# Minibinder substitutions against a Tannerellaceae antibiotic biosynthesis monooxygenase

The target is an antibiotic biosynthesis monooxygenase from Tannerellaceae, or possibly one domain of it.

Target sequence: MTSCNGNAQPAEQTETKEAPAPKKEKKTIVCRAVVKDGQQAAFTEVAHKLVEATRQEPGNVSYNLYQSPFDSTMFIFYEEYKDEAAFNAHANSEHFKAFSSAIPDMLAEELNIEQF

Starting 68-residue minibinder: MSDEPPPKRIRATIRPEKEIDENGNIVPVLVATVEIEGDPDDDDIISMLNFFRIIISIMLPALRKKAQ

The predicted pose of the binder on its target:
């Protein structure tokens, strides 16, 4: 007989069973980009590298790029991170820096970045 | 229903533009805006401002090199 049943017991915590409705820690980012006509392939090439590398970040929940089927110059990134530390790690990543330095010449309109 | 909190939103825009300096040269600049709606947590605001700072620190030098 072992007393380690107590080791498995969750009763060591003093927490109330229910915290107030837990604050959603996940960061959701929507970035809208409109590229210059003729730049869609070049943009997609650098964006593909960003997407692949971002999905390898431990804190990235999802990272997807969508292109409008009605206007091929219009793109949306839909990004989810576990928390703001994960988002900050993405912002400081080498793949984000490479993408951000490559794209200013490709943009037809301002970048629009929203956090939800 | 009204039991939902008001939407919290942080929106940032970054637009390359051109200006004329005191010598008549065309130089690149970045015009940046931040709009904050609702009452986002301080951490969310700080995180977005830091992200904004990082983007600007990358894009502006890249634009300056291409203007040369």
């Amino acid at each position: 007989m072992t007393s380690c049943n107590g080791n498995a017991q969750p009763a060591e915590q003093t927490e109330t069973k229910e915290a107030p409705a837990p604050k959603k820690e996940k960061k959701t980012i929507v970035c809208r980009a409109v590229v210059k006509d003729g730049q869609q392939a070049a943009f997609t090439e650098v964006a593909h590298k960003l997407v692949e590398a971002t999905r390898q970040e431990p804190g990235n929940v999802s990272y997807n790029l969508y292109q409008s089927p009605f206007d091929s110059t219009m793109f949306i990134f839909y990004e989810e991170y576990k928390d703001e530390a994960a988002f900050n790690a993405h912002a400081n990543s080498e793949h984000f820096k490479a993408f951000s330095s490559a794209i200013p010449d490709m943009l037809a309109e301002e970048l629009n970045i929203e956090q939800f | 229903m009204s039991d939902e909190p008001p939407p919290k939103r942080i929106r940032a825009t970054i637009r390359p533009e051109k200006e004329i300096d005191e010598n008549g040269n065309i130089v690149p600049v970045l015009v940046a805006t931040v709009e904050i709606e609702g009452d986002p947590d301080d951490d969310d605001i700080i995180s977005m401002l830091n992200f904004f700072r990082i983007i600007i620190s990358i894009m502006l030098p890249a634009l300056r090199k291409k203007a040369q």

The site has two parts. The binder's first strand pairs with the target's strand from Leu111 to Gln115, beside the acidic Glu110 and Glu114. The binder's first helix lies along the target's helices from Glu84 to Asp105, covering a hydrophobic patch that includes Phe87, Ala91 and Phe96.

All structures, and all verdicts on whether binding rises, falls or holds, come from computation rather than measurement. Each candidate is made from and compared with the parent sequence, meaning the best design so far, and only a predicted gain is carried forward.

## 1. D43N/M59I

In the binder's helix, Asp43 sits near the like-charged target Glu84, and Met59 packs against target Ile103 and Pro104. The modelled interaction gets weaker, with no reliable placement of the binder. Removing a repulsion should help, so suspicion falls on the shorter, β-branched isoleucine, though neither substitution is tested alone.

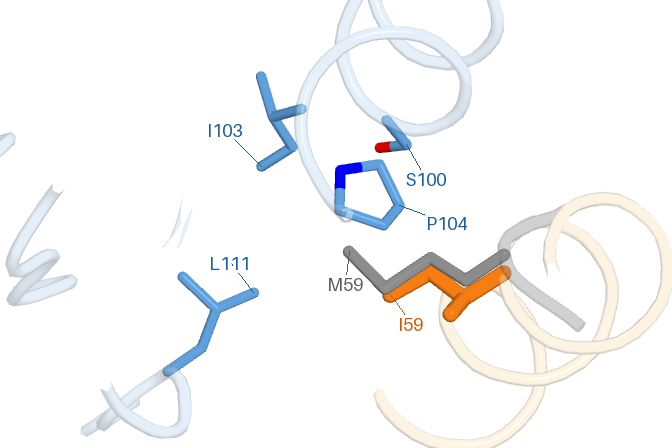
M59I beside target Ile103 and Pro104, with the old side chain gray, the new one orange and target residues blue. Only one of the repeated predictions is pictured each time, with dashes for its possible hydrogen bonds; the text goes by what most predictions agree on, which may be fewer bonds.

## 2. A12M

Binder Ala12 pairs with target Ile113 through a backbone hydrogen bond. The substitution is predicted to strengthen binding and joins the parent sequence. Methionine keeps that bond and adds side-chain packing on Ile113, while binder Met48 now reaches target Ile29. The long, flexible side chain probably fills hydrophobic space that alanine leaves empty.

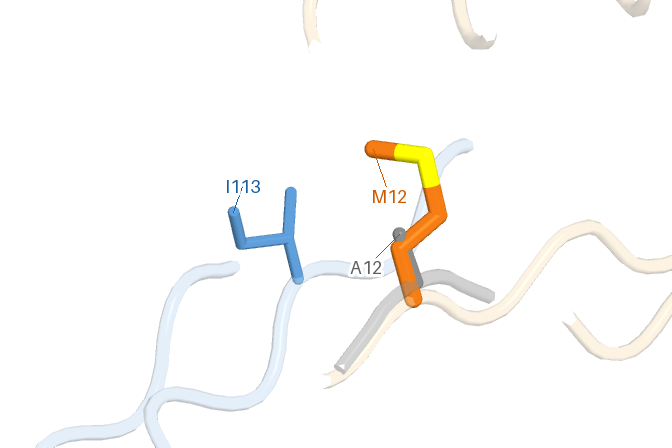
A12M next to target Ile113.

## 3. M12R/N50Q

Binder Met12 rests on target Ile113, whereas Asn50, in the helix, only grazes target Asn88. The result is a large predicted loss, and the complex cannot be modelled with confidence. Putting a charge against Ile113 is the likelier cause, but N50Q may contribute.

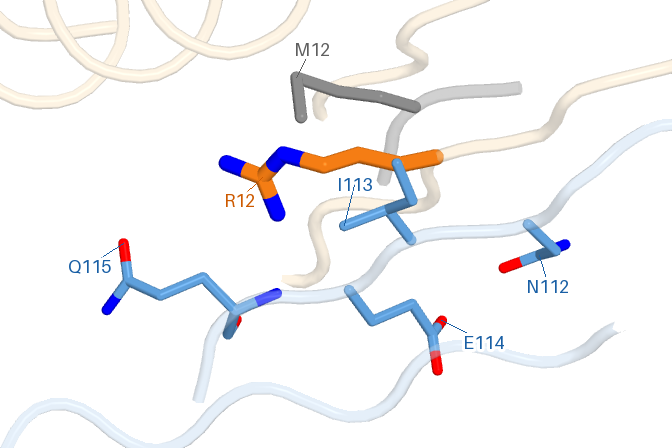
M12R, overlaid on the parent's pose, near target Asn112 to Gln115.

## 4. I14V/I58H

Binder Ile14 pairs backbones with target Leu111, and Ile58 lies on the target's Lys97, Ser100 and Ser101. This candidate comes out ahead in the prediction and becomes the parent sequence.

Val14 adds packing on Leu111, and His58 keeps the same neighbors. Binder Ser47 and Ile54 also gain contact with target Phe87 and Asn92, respectively. Valine may seat the strand more closely, and histidine may suit its polar surroundings, but their contributions cannot be separated.

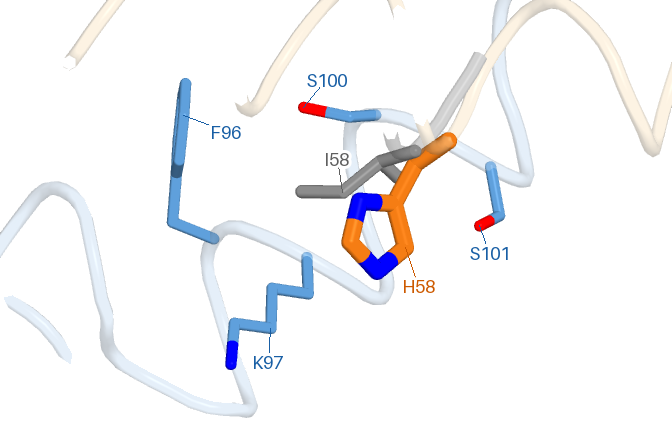
I58H among target Lys97, Ser100 and Ser101.

## 5. S47V

Binder Ser47 hydrogen-bonds to target Lys27 and Glu84 and touches Phe87. Predicted binding is essentially unchanged, so serine stays. Valine gives up those bonds but still packs on Glu84 and Phe87. Farther along the helix, binder His58 gains a hydrogen bond to target Ser100 as other contacts slip. Serine's hydrogen bonds appear dispensable when a small side chain preserves the packing.

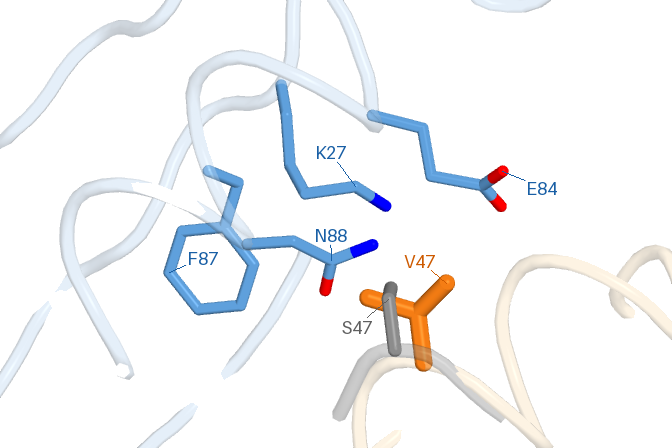
S47V near target Lys27, Glu84 and Phe87.

## 6. R11H/H58F

Binder Arg11 forms a salt bridge with target Glu114, and His58 meets target Lys97, Ser100 and Ser101. The predicted effect is strongly negative, leaving no dependable model of the complex. Histidine lacks arginine's reach and steady charge, while phenylalanine may be too bulky for position 58. Either could be responsible.

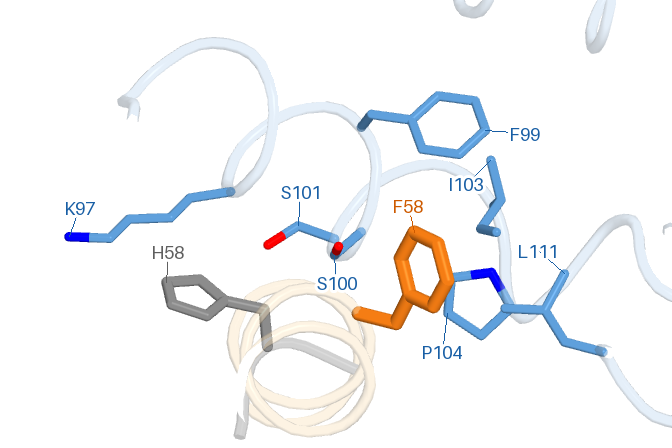
H58F, overlaid on the parent's pose, near target Lys97, Ser100 and Ser101.

## 7. R9N/R11Y/S47G

The binder's Arg9 and Arg11 both form salt bridges with target Glu114, and Ser47 bonds to target Lys27 and Glu84. The candidate falls far behind in the prediction.

Asn9 makes a backbone hydrogen bond to target Gln115, and Tyr11 bonds to target Asn112 while packing on Glu114. These new contacts apparently cannot offset what is lost: both arginines' charges are gone, and Gly47 scarcely reaches the target. Glycine also tends to destabilize helices.

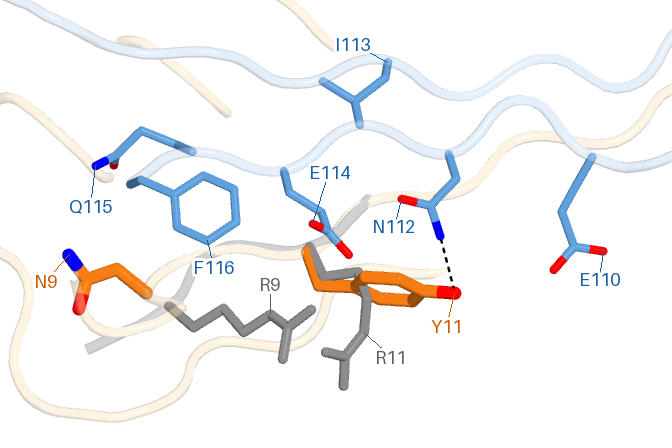
R9N and R11Y along target Glu110 to Phe116.

## 8. R15S/N50M/K66F

Binder Arg15 and Lys66 make salt bridges with target Glu110 and Asp105, respectively, while Asn50 brushes target Asn88, Ala91 and Asn92. The modelled interaction gets much weaker, and the binder's position is uncertain. Losing positive partners for these acidic residues is a plausible cause, although N50M is not excluded.

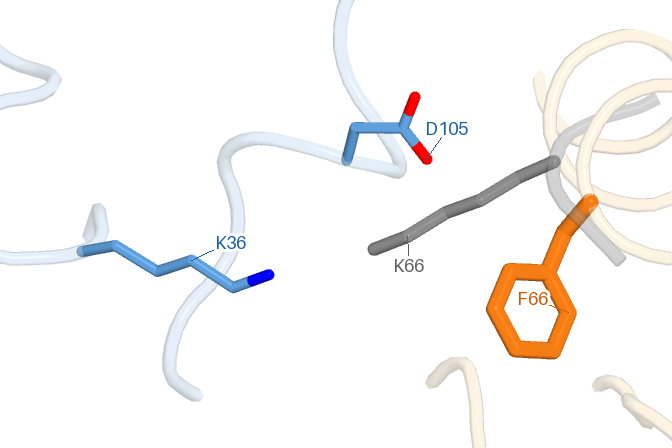
K66F, overlaid on the parent's pose, with target Lys36 and Asp105.

## 9. R11L/M12F

These neighbors on the binder's strand have different jobs: Arg11 pairs with the charge of target Glu114, and Met12 packs on target Ile113. Replacing both is predicted to weaken binding sharply, and no convincing pose emerges. Leucine cannot form the salt bridge, and a rigid ring may not fit where methionine can bend.

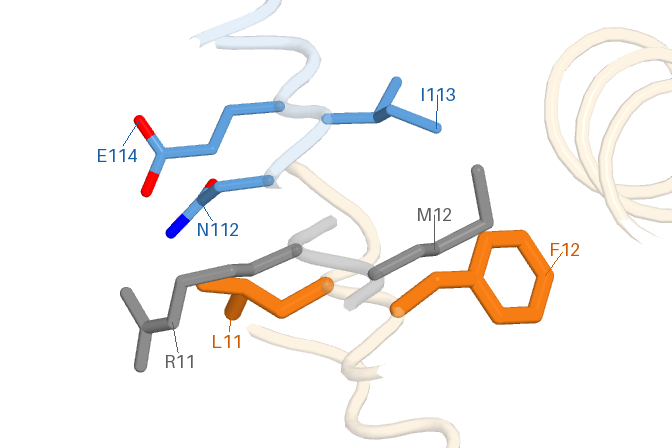
R11L and M12F, overlaid on the parent's pose, opposite target Asn112, Ile113 and Glu114.

## 10. D44E/F51E

Binder Asp44 forms a salt bridge with target Lys27 and a hydrogen bond with Gln115, close to Glu84. Binder Phe51 nestles among target Phe87, Ala91, Phe96 and Ile113. A large predicted loss follows, without a trustworthy bound structure. D44E is chemically conservative, so the likelier problem is exchanging the central aromatic ring for a charge in a hydrophobic pocket.

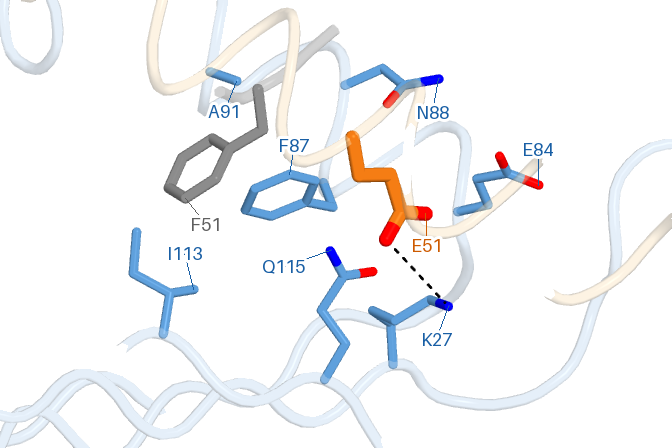
F51E with target Phe87, Ala91 and Ile113.

## 11. R9Y/V14A/F51Y

In the binder, Arg9 pairs with target Glu114, Val14 packs on target Leu111, and Phe51 occupies the hydrophobic pocket. The candidate comes out about level in the prediction, and the parent sequence stands.

Tyr9 trades the salt bridge for packing on target Phe116, Ala14 keeps only its backbone bond, and Tyr51 retains phenylalanine's contacts. The pocket seems to accept either ring, and Arg9 looks replaceable, though gains and losses could be cancelling.

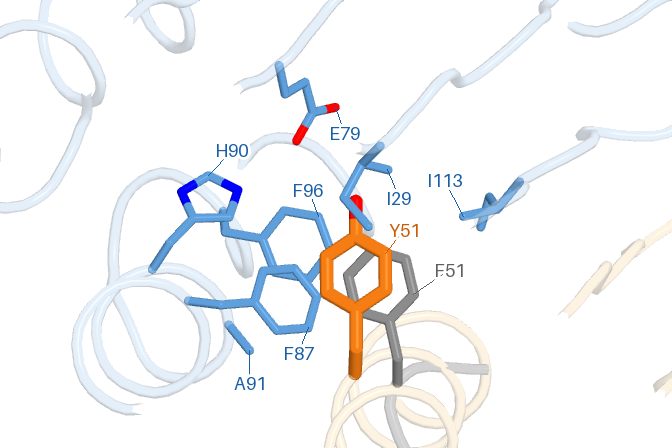
F51Y among target Phe87, Ala91, Phe96 and Ile113.

## 12. A62D

Binder Ala62, late in the helix, sits against target Ser101. This single substitution is predicted to weaken binding greatly. Aspartate still touches Ser101, so the contacts do not explain the loss. A carboxylate may be costly to strip of water here, and aspartate supports a helix less well than alanine.

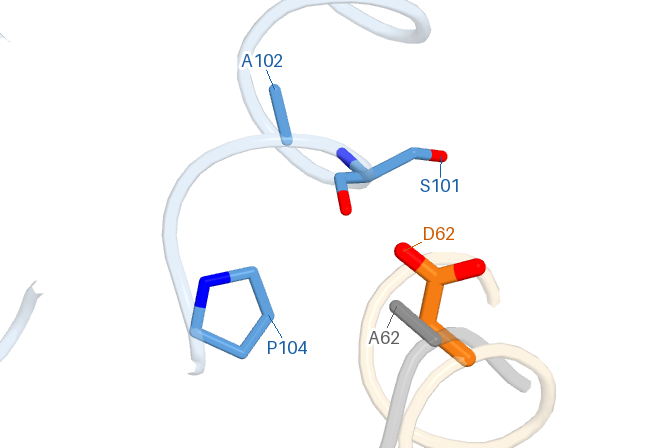
A62D beside target Ser101, Ala102 and Pro104.

## 13. M48Q/F51Y/I55V

Along the binder's helix, Met48 touches target Ile29, Phe87 and Gln115, Phe51 fills the pocket, and Ile55 rests on target Phe96. The predicted effect is negative.

Gln48 loses Ile29, while Tyr51 and Val55 keep their partners. Binder residues 47, 54 and 58 also shed contacts. Since F51Y appears tolerated in candidate 11, the polar Gln48 or smaller Val55 more likely loosens the hydrophobic packing.

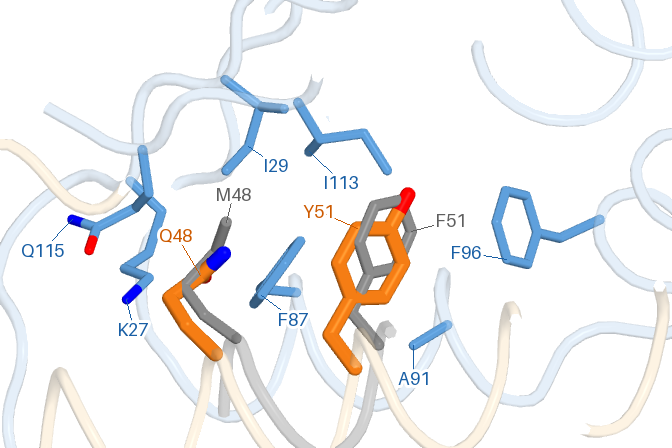
M48Q and F51Y near target Ile29, Phe87, Phe96 and Gln115.

## 14. R11H/D43Y/I54W

Binder Arg11 pairs with target Glu114, Asp43 hardly meets target Glu84, and Ile54 packs on target Ala91, Asn92 and Phe96. The candidate ends up far behind in the prediction, with its binding mode unresolved. The loss of Arg11 is again a suspect, and tryptophan may also crowd the target's helices.

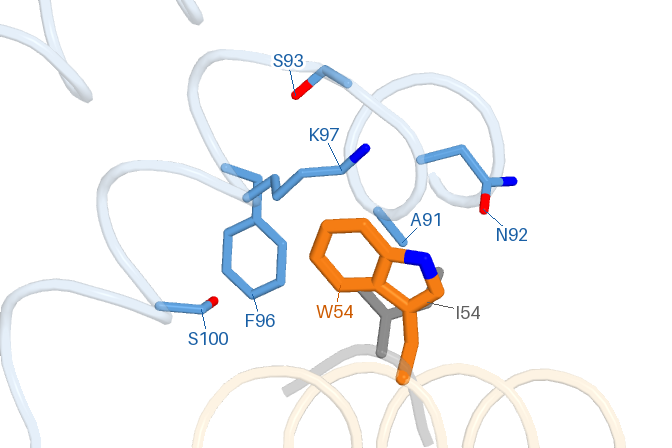
I54W near target Ala91, Asn92 and Phe96.

## 15. I54T/S57E

Binder Ile54 lies against target Ala91, Asn92 and Phe96, while Ser57 has no stable target contact. The modelled interaction gets stronger, and both substitutions enter the parent sequence.

Thr54 hydrogen-bonds to the backbone of target Ala91 and packs on Phe96 and Lys97. Binder Asn50 gains a hydrogen bond to target Asn92, and binder Phe51 and Ile55 reach target His90 and Leu111, respectively. Threonine's mix of hydroxyl and methyl groups plausibly suits the pocket's rim. Glu57 makes no steady contact but could help by stabilizing the helix.

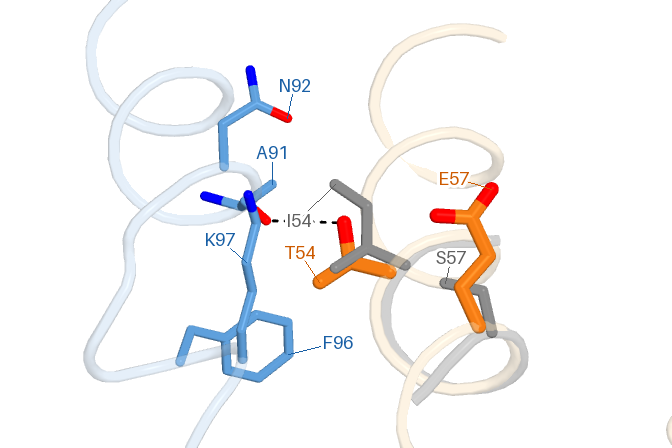
I54T and S57E near target Ala91, Asn92, Phe96 and Lys97.

## 16. D3E/P40V/F52M

The binder's Asp3 and Pro40 lie in loops without lasting target contacts, and Phe52, in the helix, touches target Ile113. The result is a predicted gain, so this becomes the parent sequence.

None of the new side chains steadily contacts the target. Binder Ile10 picks up packing on target Gln115, while the recent contacts with target His90 and Leu111 made by binder Phe51 and Ile55 disappear. These shifts do not clearly explain the gain, which might come from within the binder's fold.

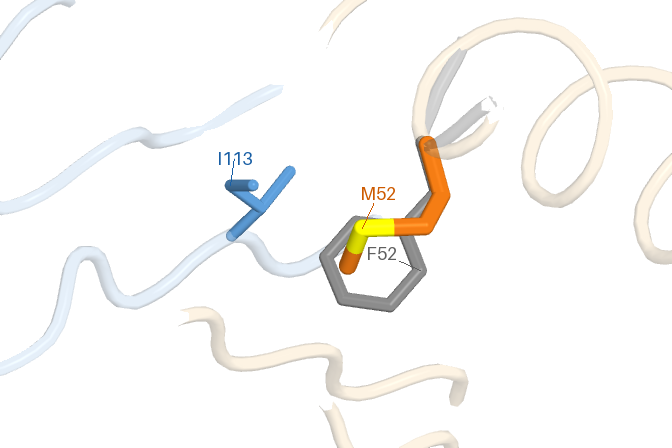
F52M with target Ile113.

## 17. I10N

Binder Ile10 meets target Gln115 through both a backbone hydrogen bond and side-chain packing. The substitution comes out behind in the prediction. Asparagine keeps the bond but loses the packing. Binder Asp44 also lets go of Gln115, and Val14 no longer packs on target Leu111. A β-branched hydrophobic residue probably steadies the strand better.

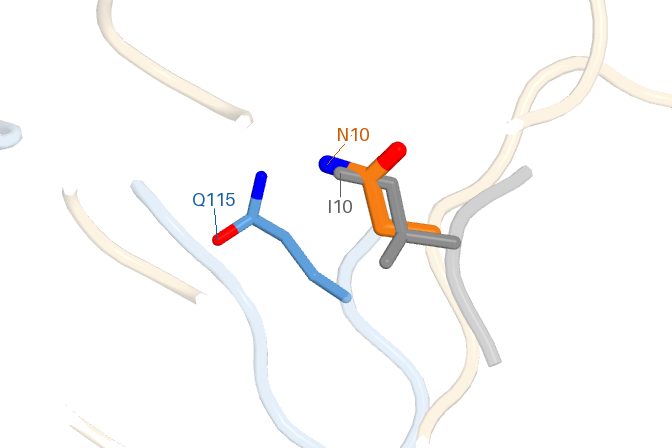
I10N opposite target Gln115.

## 18. R11Y/R15H/K66F

Binder Arg11 now joins Arg15 in salt bridges to target Glu110 while still packing on Glu114, and Lys66 pairs with target Asp105. The predicted effect is heavily negative, and no credible pose is found. Removing these positive charges likely leaves the target's acidic edge without partners, though their individual importance is unresolved.

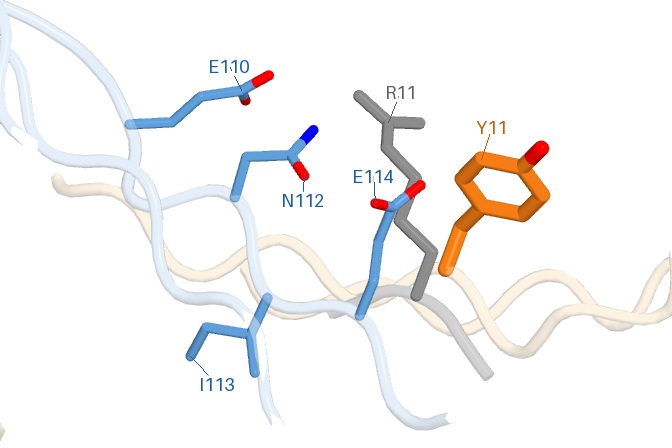
R11Y beside target Glu110, Asn112 and Glu114.

## What the predictions favor

The best design overall is candidate 16, which carries D3E/A12M/I14V/P40V/F52M/I54T/S57E/I58H. It is predicted to bind much more strongly than the starting design, with a confidently modelled interface.

Final sequence: MSEEPPPKRIRMTVRPEKEIDENGNIVPVLVATVEIEGDVDDDDIISMLNFMRTIIEHMLPALRKKAQ

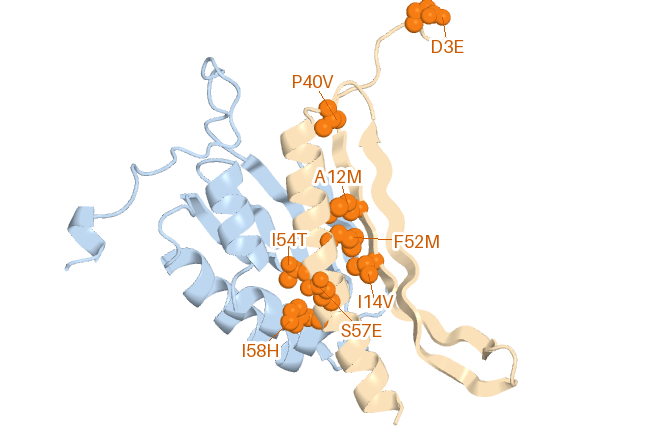
The final complex, with the target pale blue, the binder pale orange and side chains that differ from the start shown as orange spheres.

On the binder's strand, the predictions favor backbone pairing with target Gln115, Ile113 and Leu111, backed by hydrophobic side chains at 10, 12 and 14. Ile10 and Met12 each have support from a single substitution. Arg11 and Arg15 complement the target's glutamates, as binder Lys66 does target Asp105. Every candidate replacing any of these basic residues shows a large predicted loss, although always alongside other substitutions.

On the binder's helix, the predictions favor an aromatic ring at 51 against target Phe87, Ala91, Phe96 and Ile113, supported by the hydrophobic Met48, Ile55 and Met59. Polar residues suit the rim: Asp44 by target Lys27, Asn50 by target Asn92, Thr54 by target Ala91 and His58 by the target's serines. Position 47 accepts serine or valine, and 62 is best left as alanine.

The clearest substitutions to avoid are aspartate at 62 and asparagine at 10. Evidence from combined substitutions also argues against charges at 12 or 51, large aromatic rings at 12, 54 or 58, and stripping away the positive charges that face the target's acidic edge.